The target is a hemerythrin from a candidate division Zixibacteria bacterium, possibly a single domain of the protein: MILNRNRRGADRRSNMRPTEILSNEHKVIKKMLEITSEVCERISSNEAVNPGHLKDIVLFFKGFADACHHGKEEEILFRELTDSGFPKEGGPVGAMLAEHVMGRKLIAEMASAAEDFGDGKEDAGVRFLQNAQQYIGLLSDHIHKEDNILFAMADQKLTSEQQDRILQRFKSFEHDDMGVGTHEEFLKLVERLEQEYLKQKTT

The starting binder is a 74-residue minibinder: MSEKMKSFILFFELKQRLFKVKDKSPEEIKKEVEKFQKETGISPSDLKELLRVFIGKYGKELPELAKILKKIVS

Here is the predicted structure of the unmutated complex.
Amino acid sequence: MILNRNRRGADRRSNMRPTEILSNEHKVIKKMLEITSEVCERISSNEAVNPGHLKDIVLFFKGFADACHHGKEEEILFRELTDSGFPKEGGPVGAMLAEHVMGRKLIAEMASAAEDFGDGKEDAGVRFLQNAQQYIGLLSDHIHKEDNILFAMADQKLTSEQQDRILQRFKSFEHDDMGVGTHEEFLKLVERLEQEYLKQKTT
Amino acid sequence: MSEKMKSFILFFELKQRLFKVKDKSPEEIKKEVEKFQKETGISPSDLKELLRVFIGKYGKELPELAKILKKIVS
Repeated sequence: MILNRNRRGADRRSNMRPTEILSNEHKVIKKMLEITSEVCERISSNEAVNPGHLKDIVLFFKGFADACHHGKEEEILFRELTDSGFPKEGGPVGAMLAEHVMGRKLIAEMASAAEDFGDGKEDAGVRFLQNAQQYIGLLSDHIHKEDNILFAMADQKLTSEQQDRILQRFKSFEHDDMGVGTHEEFLKLVERLEQEYLKQKTT
Repeated sequence: MSEKMKSFILFFELKQRLFKVKDKSPEEIKKEVEKFQKETGISPSDLKELLRVFIGKYGKELPELAKILKKIVS
């Protein structure tokens, strides 16, 4: 029926796999990890750091990295994978879920340290630094395993119908659960902190 | 930070806490809800609204937890 037609109308962004959407979000998360690493270096060197920026970093990791990104993974992608035969425990999904829990605990410690830093408490900068360095290591390795191992396995396993369902649920999550415009607010937060911490270090 | 961003993060935190205690006693679940309210400073009416959203999204998956939460919001 459909003969030899041009693919012009079929090559839109709606052809992205769910894993490509998540991998694109990993690029945003990696940018904030870079910013956080620079902040940690300034703290360890006794350079002044705006306390509001520690709170902004925590806000991003709580909201974008965890509630949005890991939320879509846990609520949508990983459920489809386990429904398709991935083990709930002991396999790659279970490993990623365990790392999400570990990361969540580190974010909570960073949040507590960021509040104390704003209050002028003596040890808060070091506590933020220590937990942030652990989080950077954990999440960098986590993203690498997702991008290069789990997402490849997911792409092999999921049918086109499953992938379309996942994409629709990602859109509904962002529209209904997060609220219109919230995803963009997080992206703008990263842009502002990038200007403050990464653009000032050009040689 | 927008109200939507705050509400989104707050609901996610509530969800994580409730899933952690989903198989605990009614008393332990009620204690966790009270702890969440105390730590976040959320108003009683806003807390009940978040709990109603949770029940709507997860009540079929977690029917015993939903029964307990329905008593809290009633």

The site is mostly helical. It includes the target's nonpolar L59, A67, M178 and F186, acidic D66, E74, E75, D177 and E185, basic K62, R79 and R104, and a loop at V180 and G181. All structures and binding effects here are a computer model's judgments, not measurements. Substitutions always refer to the binder.

## Step 1

What do F8L and E13R, both in helix 1, do to the starting design?

Prediction: The variant is predicted to bind much more weakly. Binder F8 lies against target A67, C68, F173, D177 and M178, whereas L8, in a changed pose, meets only K62. R13 loses E13's salt bridge to target K62. Either loss could matter.

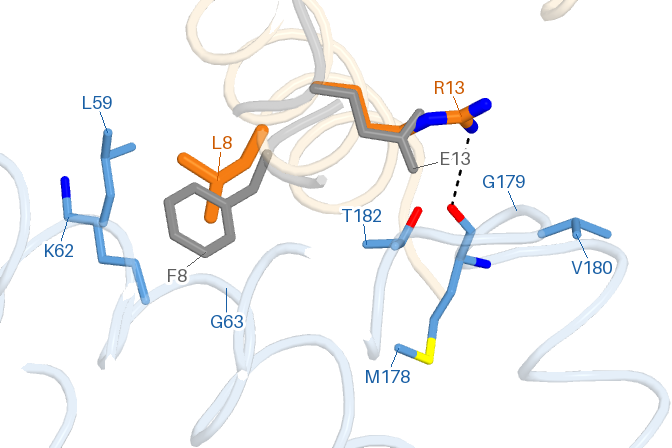
F8L and E13R near target K62 and M178, with the old binder overlaid on the new pose, old side chains gray, new ones orange and target residues blue. Dashes in these pictures mark polar contacts in a single prediction; the text goes by what most predictions agree on, which may be fewer bonds.

## Step 2

How does the starting design respond to M1L, K4S and Q16Y?

Prediction: These substitutions are expected to reduce affinity sharply. L1 and Y16 keep their predecessors' contacts with target L59 and R104. The short S4 hydrogen-bonds to target T182 but gives up K4's hold on G179 and the V180 backbone, a possible cause.

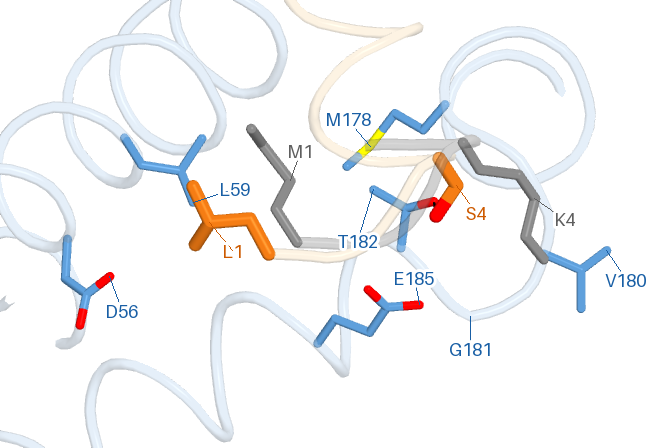
K4S and M1L near target L59, V180 and T182.

## Step 3

What follows from S2K with Y58E?

Prediction: Modelled affinity is about unchanged. K2 trades a hydrogen bond to target E185 for a salt bridge with D56. In helix 3, E58 replaces a hydrogen bond to target E75 with a like-charge approach. Gains and losses may cancel, and the starting design remains the running best.

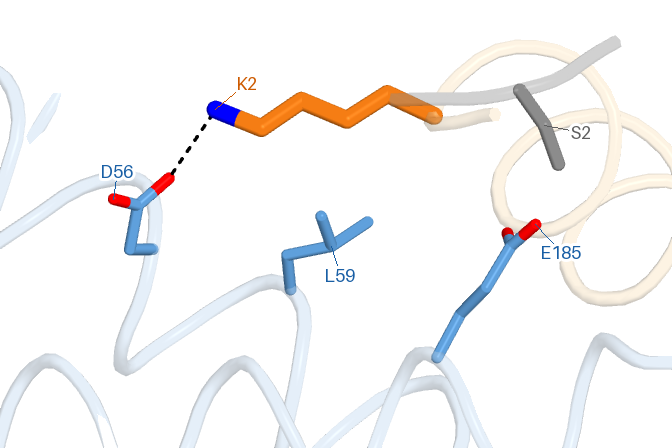
S2K with target D56, L59 and E185.

## Step 4

How do M5L, F12W and V53K fare together?

Prediction: This design is predicted to bind more tightly and becomes the running best. L5 keeps methionine's contacts with target T182 and F186 but loses L59 and E185. W12 leaves target R104, hydrogen-bonds to D66 and reaches G71, E74 and E75. K53 forms a salt bridge with target D177, where valine had no lasting contact. The credit cannot be divided.

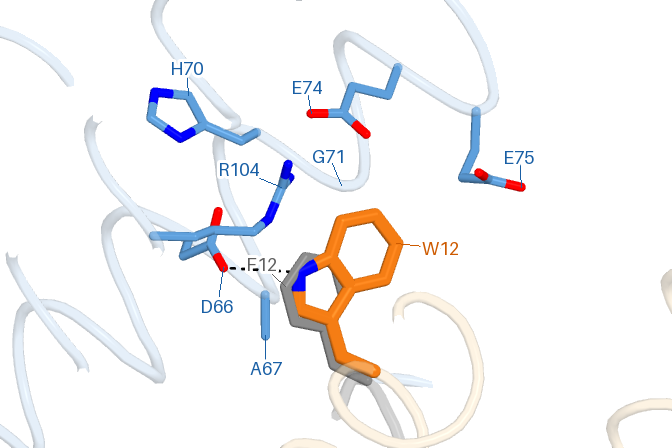
F12W beside target D66, A67, E74 and E75.

## Step 5

What happens when F8I and E61L are added?

Prediction: A large drop in affinity is expected. I8 touches only target M178 and T182, suggesting that it cannot fill the aromatic ring's space. The uncharged L61 also forfeits the salt bridge to target R79.

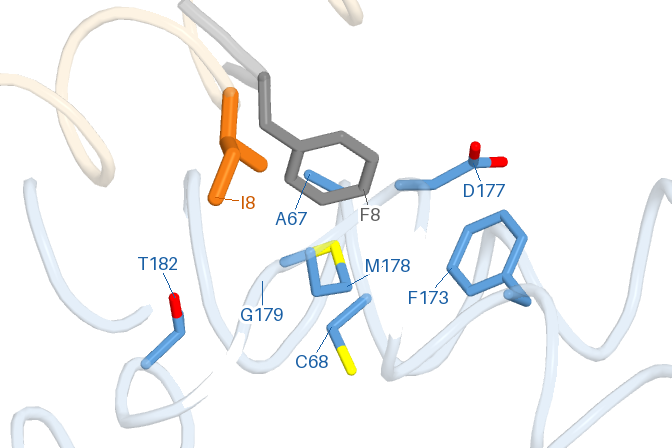
F8I among target A67, C68, M178 and T182.

## Step 6

What is the effect of K4R and Q16R?

Prediction: The pair is expected to reduce affinity greatly. R4 moves from target G179 to bond with the V180 backbone and E185. R16 gains a salt bridge to target D66 but puts positive charge beside R104, while binder W12 loses target E74. These mixed changes do not explain so large a fall.

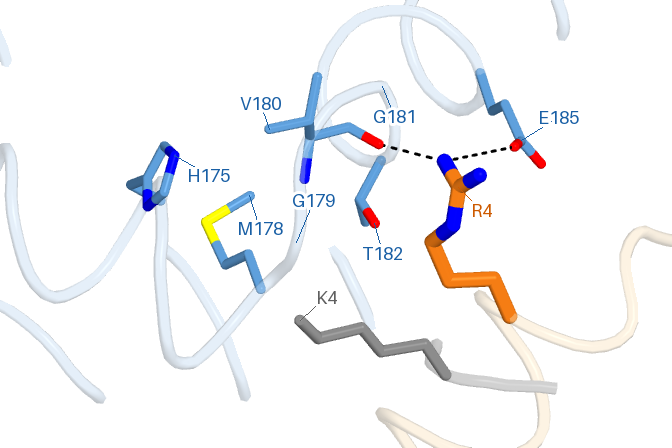
K4R with target G179, V180 and E185.

## Step 7

What if K4R comes with I9A and W12G instead?

Prediction: The combination is expected to enhance affinity and is carried forward. R4 engages target V180, T182 and E185, and A9 touches K62 in place of G63. G12 merely grazes target A67, surrendering tryptophan's broad contacts. The pose shifts, bringing binder L5 and K6 against target L59, so smaller side chains may let helix 1 settle differently.

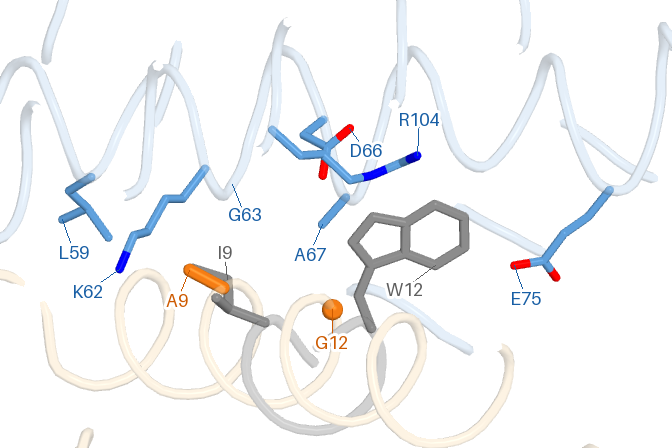
W12G and I9A facing target K62, G63, D66 and A67.

## Step 8

How does the running best take K6V and K57G?

Prediction: It is predicted to bind more tightly, and both substitutions stay. V6 keeps lysine's contact with target L59, offering a nonpolar partner for that leucine. G57 abandons a salt bridge to target D177, but binder K15 forms one and F11 moves against the same residue. Either substitution could be responsible.

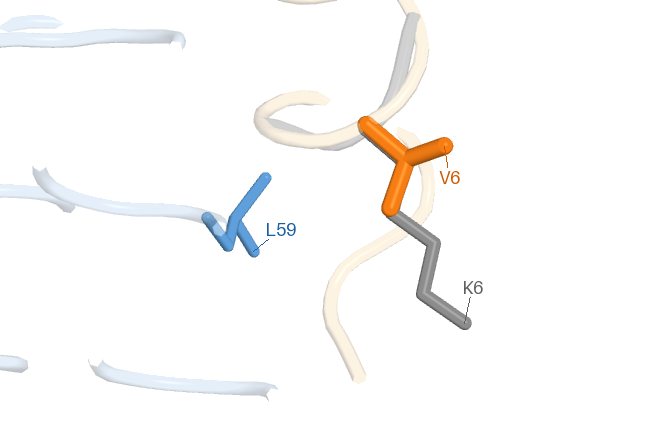
K6V beside target L59.

## Step 9

What comes of L5F, A9L and Y58F?

Prediction: Far weaker binding is predicted, with no reliable pose from which to read new contacts. In the running best, L5 rests on target L59, E185 and F186, and A9 on K62, so larger residues may crowd this pose. F58 also lacks the hydroxyl that bonds to target E75 and D177.

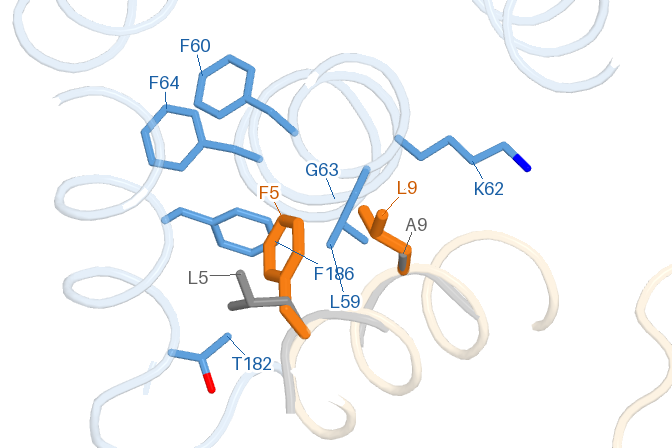
L5F and A9L overlaid on the earlier pose, near target L59, K62 and F186.

## Step 10

How do S2T, R4I and E13L compare with the running best?

Prediction: They are expected to reduce affinity steeply, and the binder's placement becomes uncertain. Isoleucine cannot reproduce R4's side-chain bonds to target V180 and E185, a plausible cost. S2 also bonds to target E185, whereas E13 only brushes K62.

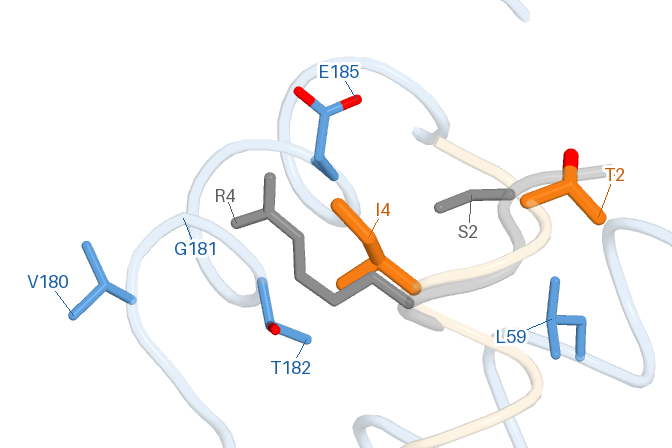
R4I and S2T near target V180, T182 and E185.

## Step 11

What do Q16R, L62Y and K71E change?

Prediction: The variant is predicted to bind about as tightly, and the running best stands. Q16 hydrogen-bonds to target E74, while R16 forms salt bridges with D66 and E74, perhaps offset by repulsion from R104. Binder Y62 hardly reaches target R79, and position 71 stays out of contact.

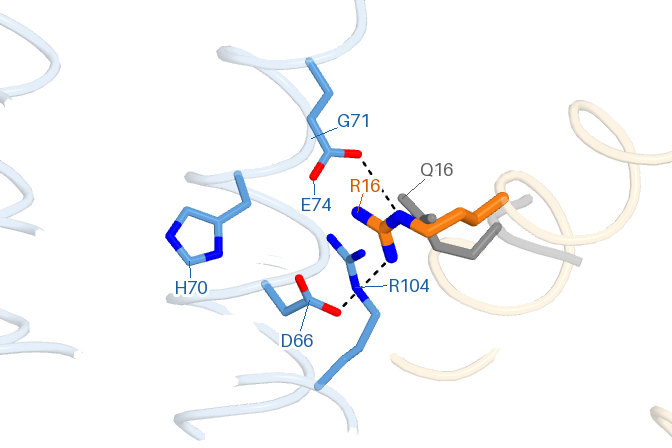
Q16R among target D66, E74 and R104.

## Step 12

Where do R4K, L5E and Q16E lead?

Prediction: Computed affinity falls greatly, and no dependable pose emerges. E5 would put a charge where leucine meets target L59 and F186, close to acidic E185. E16 could repel target E74, and K4 may not replicate arginine's bonds to V180 and E185.

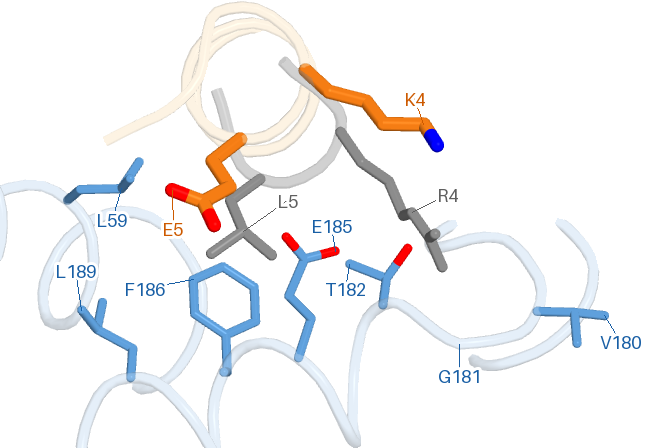
L5E and R4K overlaid on the earlier pose, near target L59, E185 and F186.

## Step 13

What results from L5M, Q16R and S43K?

Prediction: Little change in affinity is expected, so none is kept. M5 matches leucine's contacts with target L59, E185 and F186, suggesting that either flexible or branched aliphatic chains can fit. R16 again pairs with target D66 and E74 beside R104. Binder position 43, in a loop, stays off the interface.

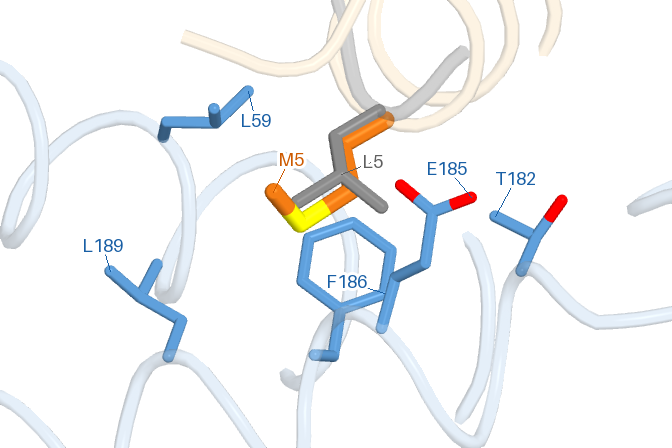
L5M against target L59, E185 and F186.

## Step 14

How does the design fare with V6Q, K53T and E61I?

Prediction: It is predicted to bind far more weakly. Q6 still touches target L59, but T53 loses lysine's hydrogen bond to the D177 backbone, and I61 loses the salt bridge to R79. Releasing both helix 3 attachments is a plausible explanation.

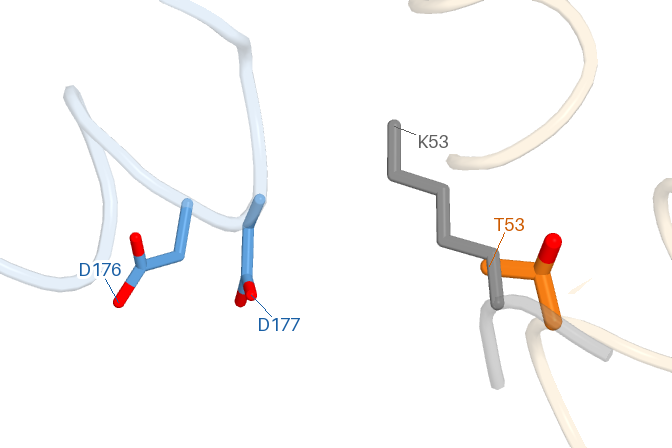
K53T near target D176 and D177.

## Step 15

What do F8H and Q16K do?

Prediction: They are expected to reduce affinity substantially. H8 hydrogen-bonds to the target G63 backbone but loses C68 and D177, and its smaller, polar ring may suit this largely nonpolar hollow poorly. K16 exchanges the hydrogen bond to target E74 for a salt bridge with D66, near positive R104.

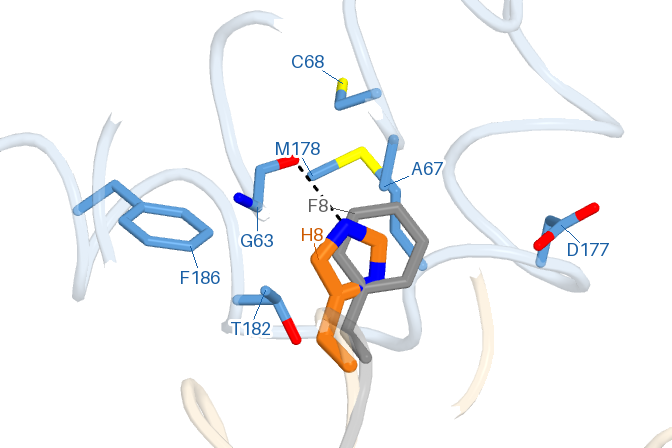
F8H among target G63, A67, C68 and M178.

## The final design

The best design overall comes from step 8 and carries K4R, M5L, K6V, I9A, F12G, V53K and K57G. It has a confidently modelled interface and is predicted to bind much more tightly than the start.

Its sequence is: MSERLVSFALFGELKQRLFKVKDKSPEEIKKEVEKFQKETGISPSDLKELLRKFIGGYGKELPELAKILKKIVS

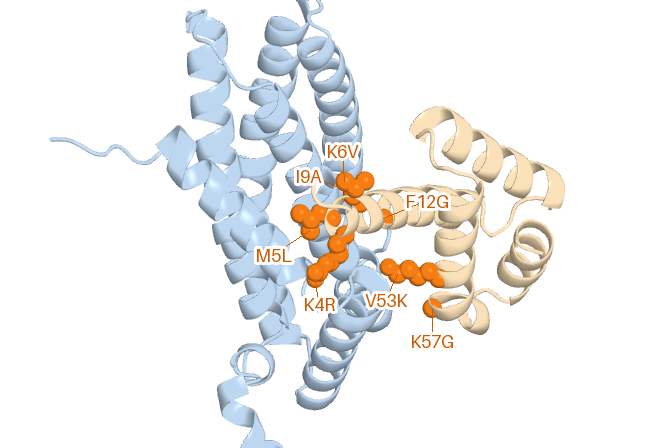
The final complex, with the target pale blue, the binder pale orange and side chains that differ from the start as orange spheres.

## What this target wants

Substitutions were always tested in groups, so each preference is an inference. The predictions favor a nonpolar core on binder helix 1: phenylalanine at position 8 against target A67, C68, M178 and F186, leucine or methionine at 5, and valine at 6 beside target L59. Small residues at 9 and 12 suit the final pose.

Around that core, they favor polar side chains that reach specific partners. Binder R4 links target V180 and E185, K15 pairs with E75 and D177, and glutamine or arginine at 16 meets E74. On helix 3, binder K53 and Y58 hold target D177, and E61 pairs with R79.

The changes to avoid are those seen in designs with much weaker predicted binding: leucine, isoleucine or histidine at 8, phenylalanine or glutamate at 5, serine or isoleucine at 4, and nonpolar residues at 61.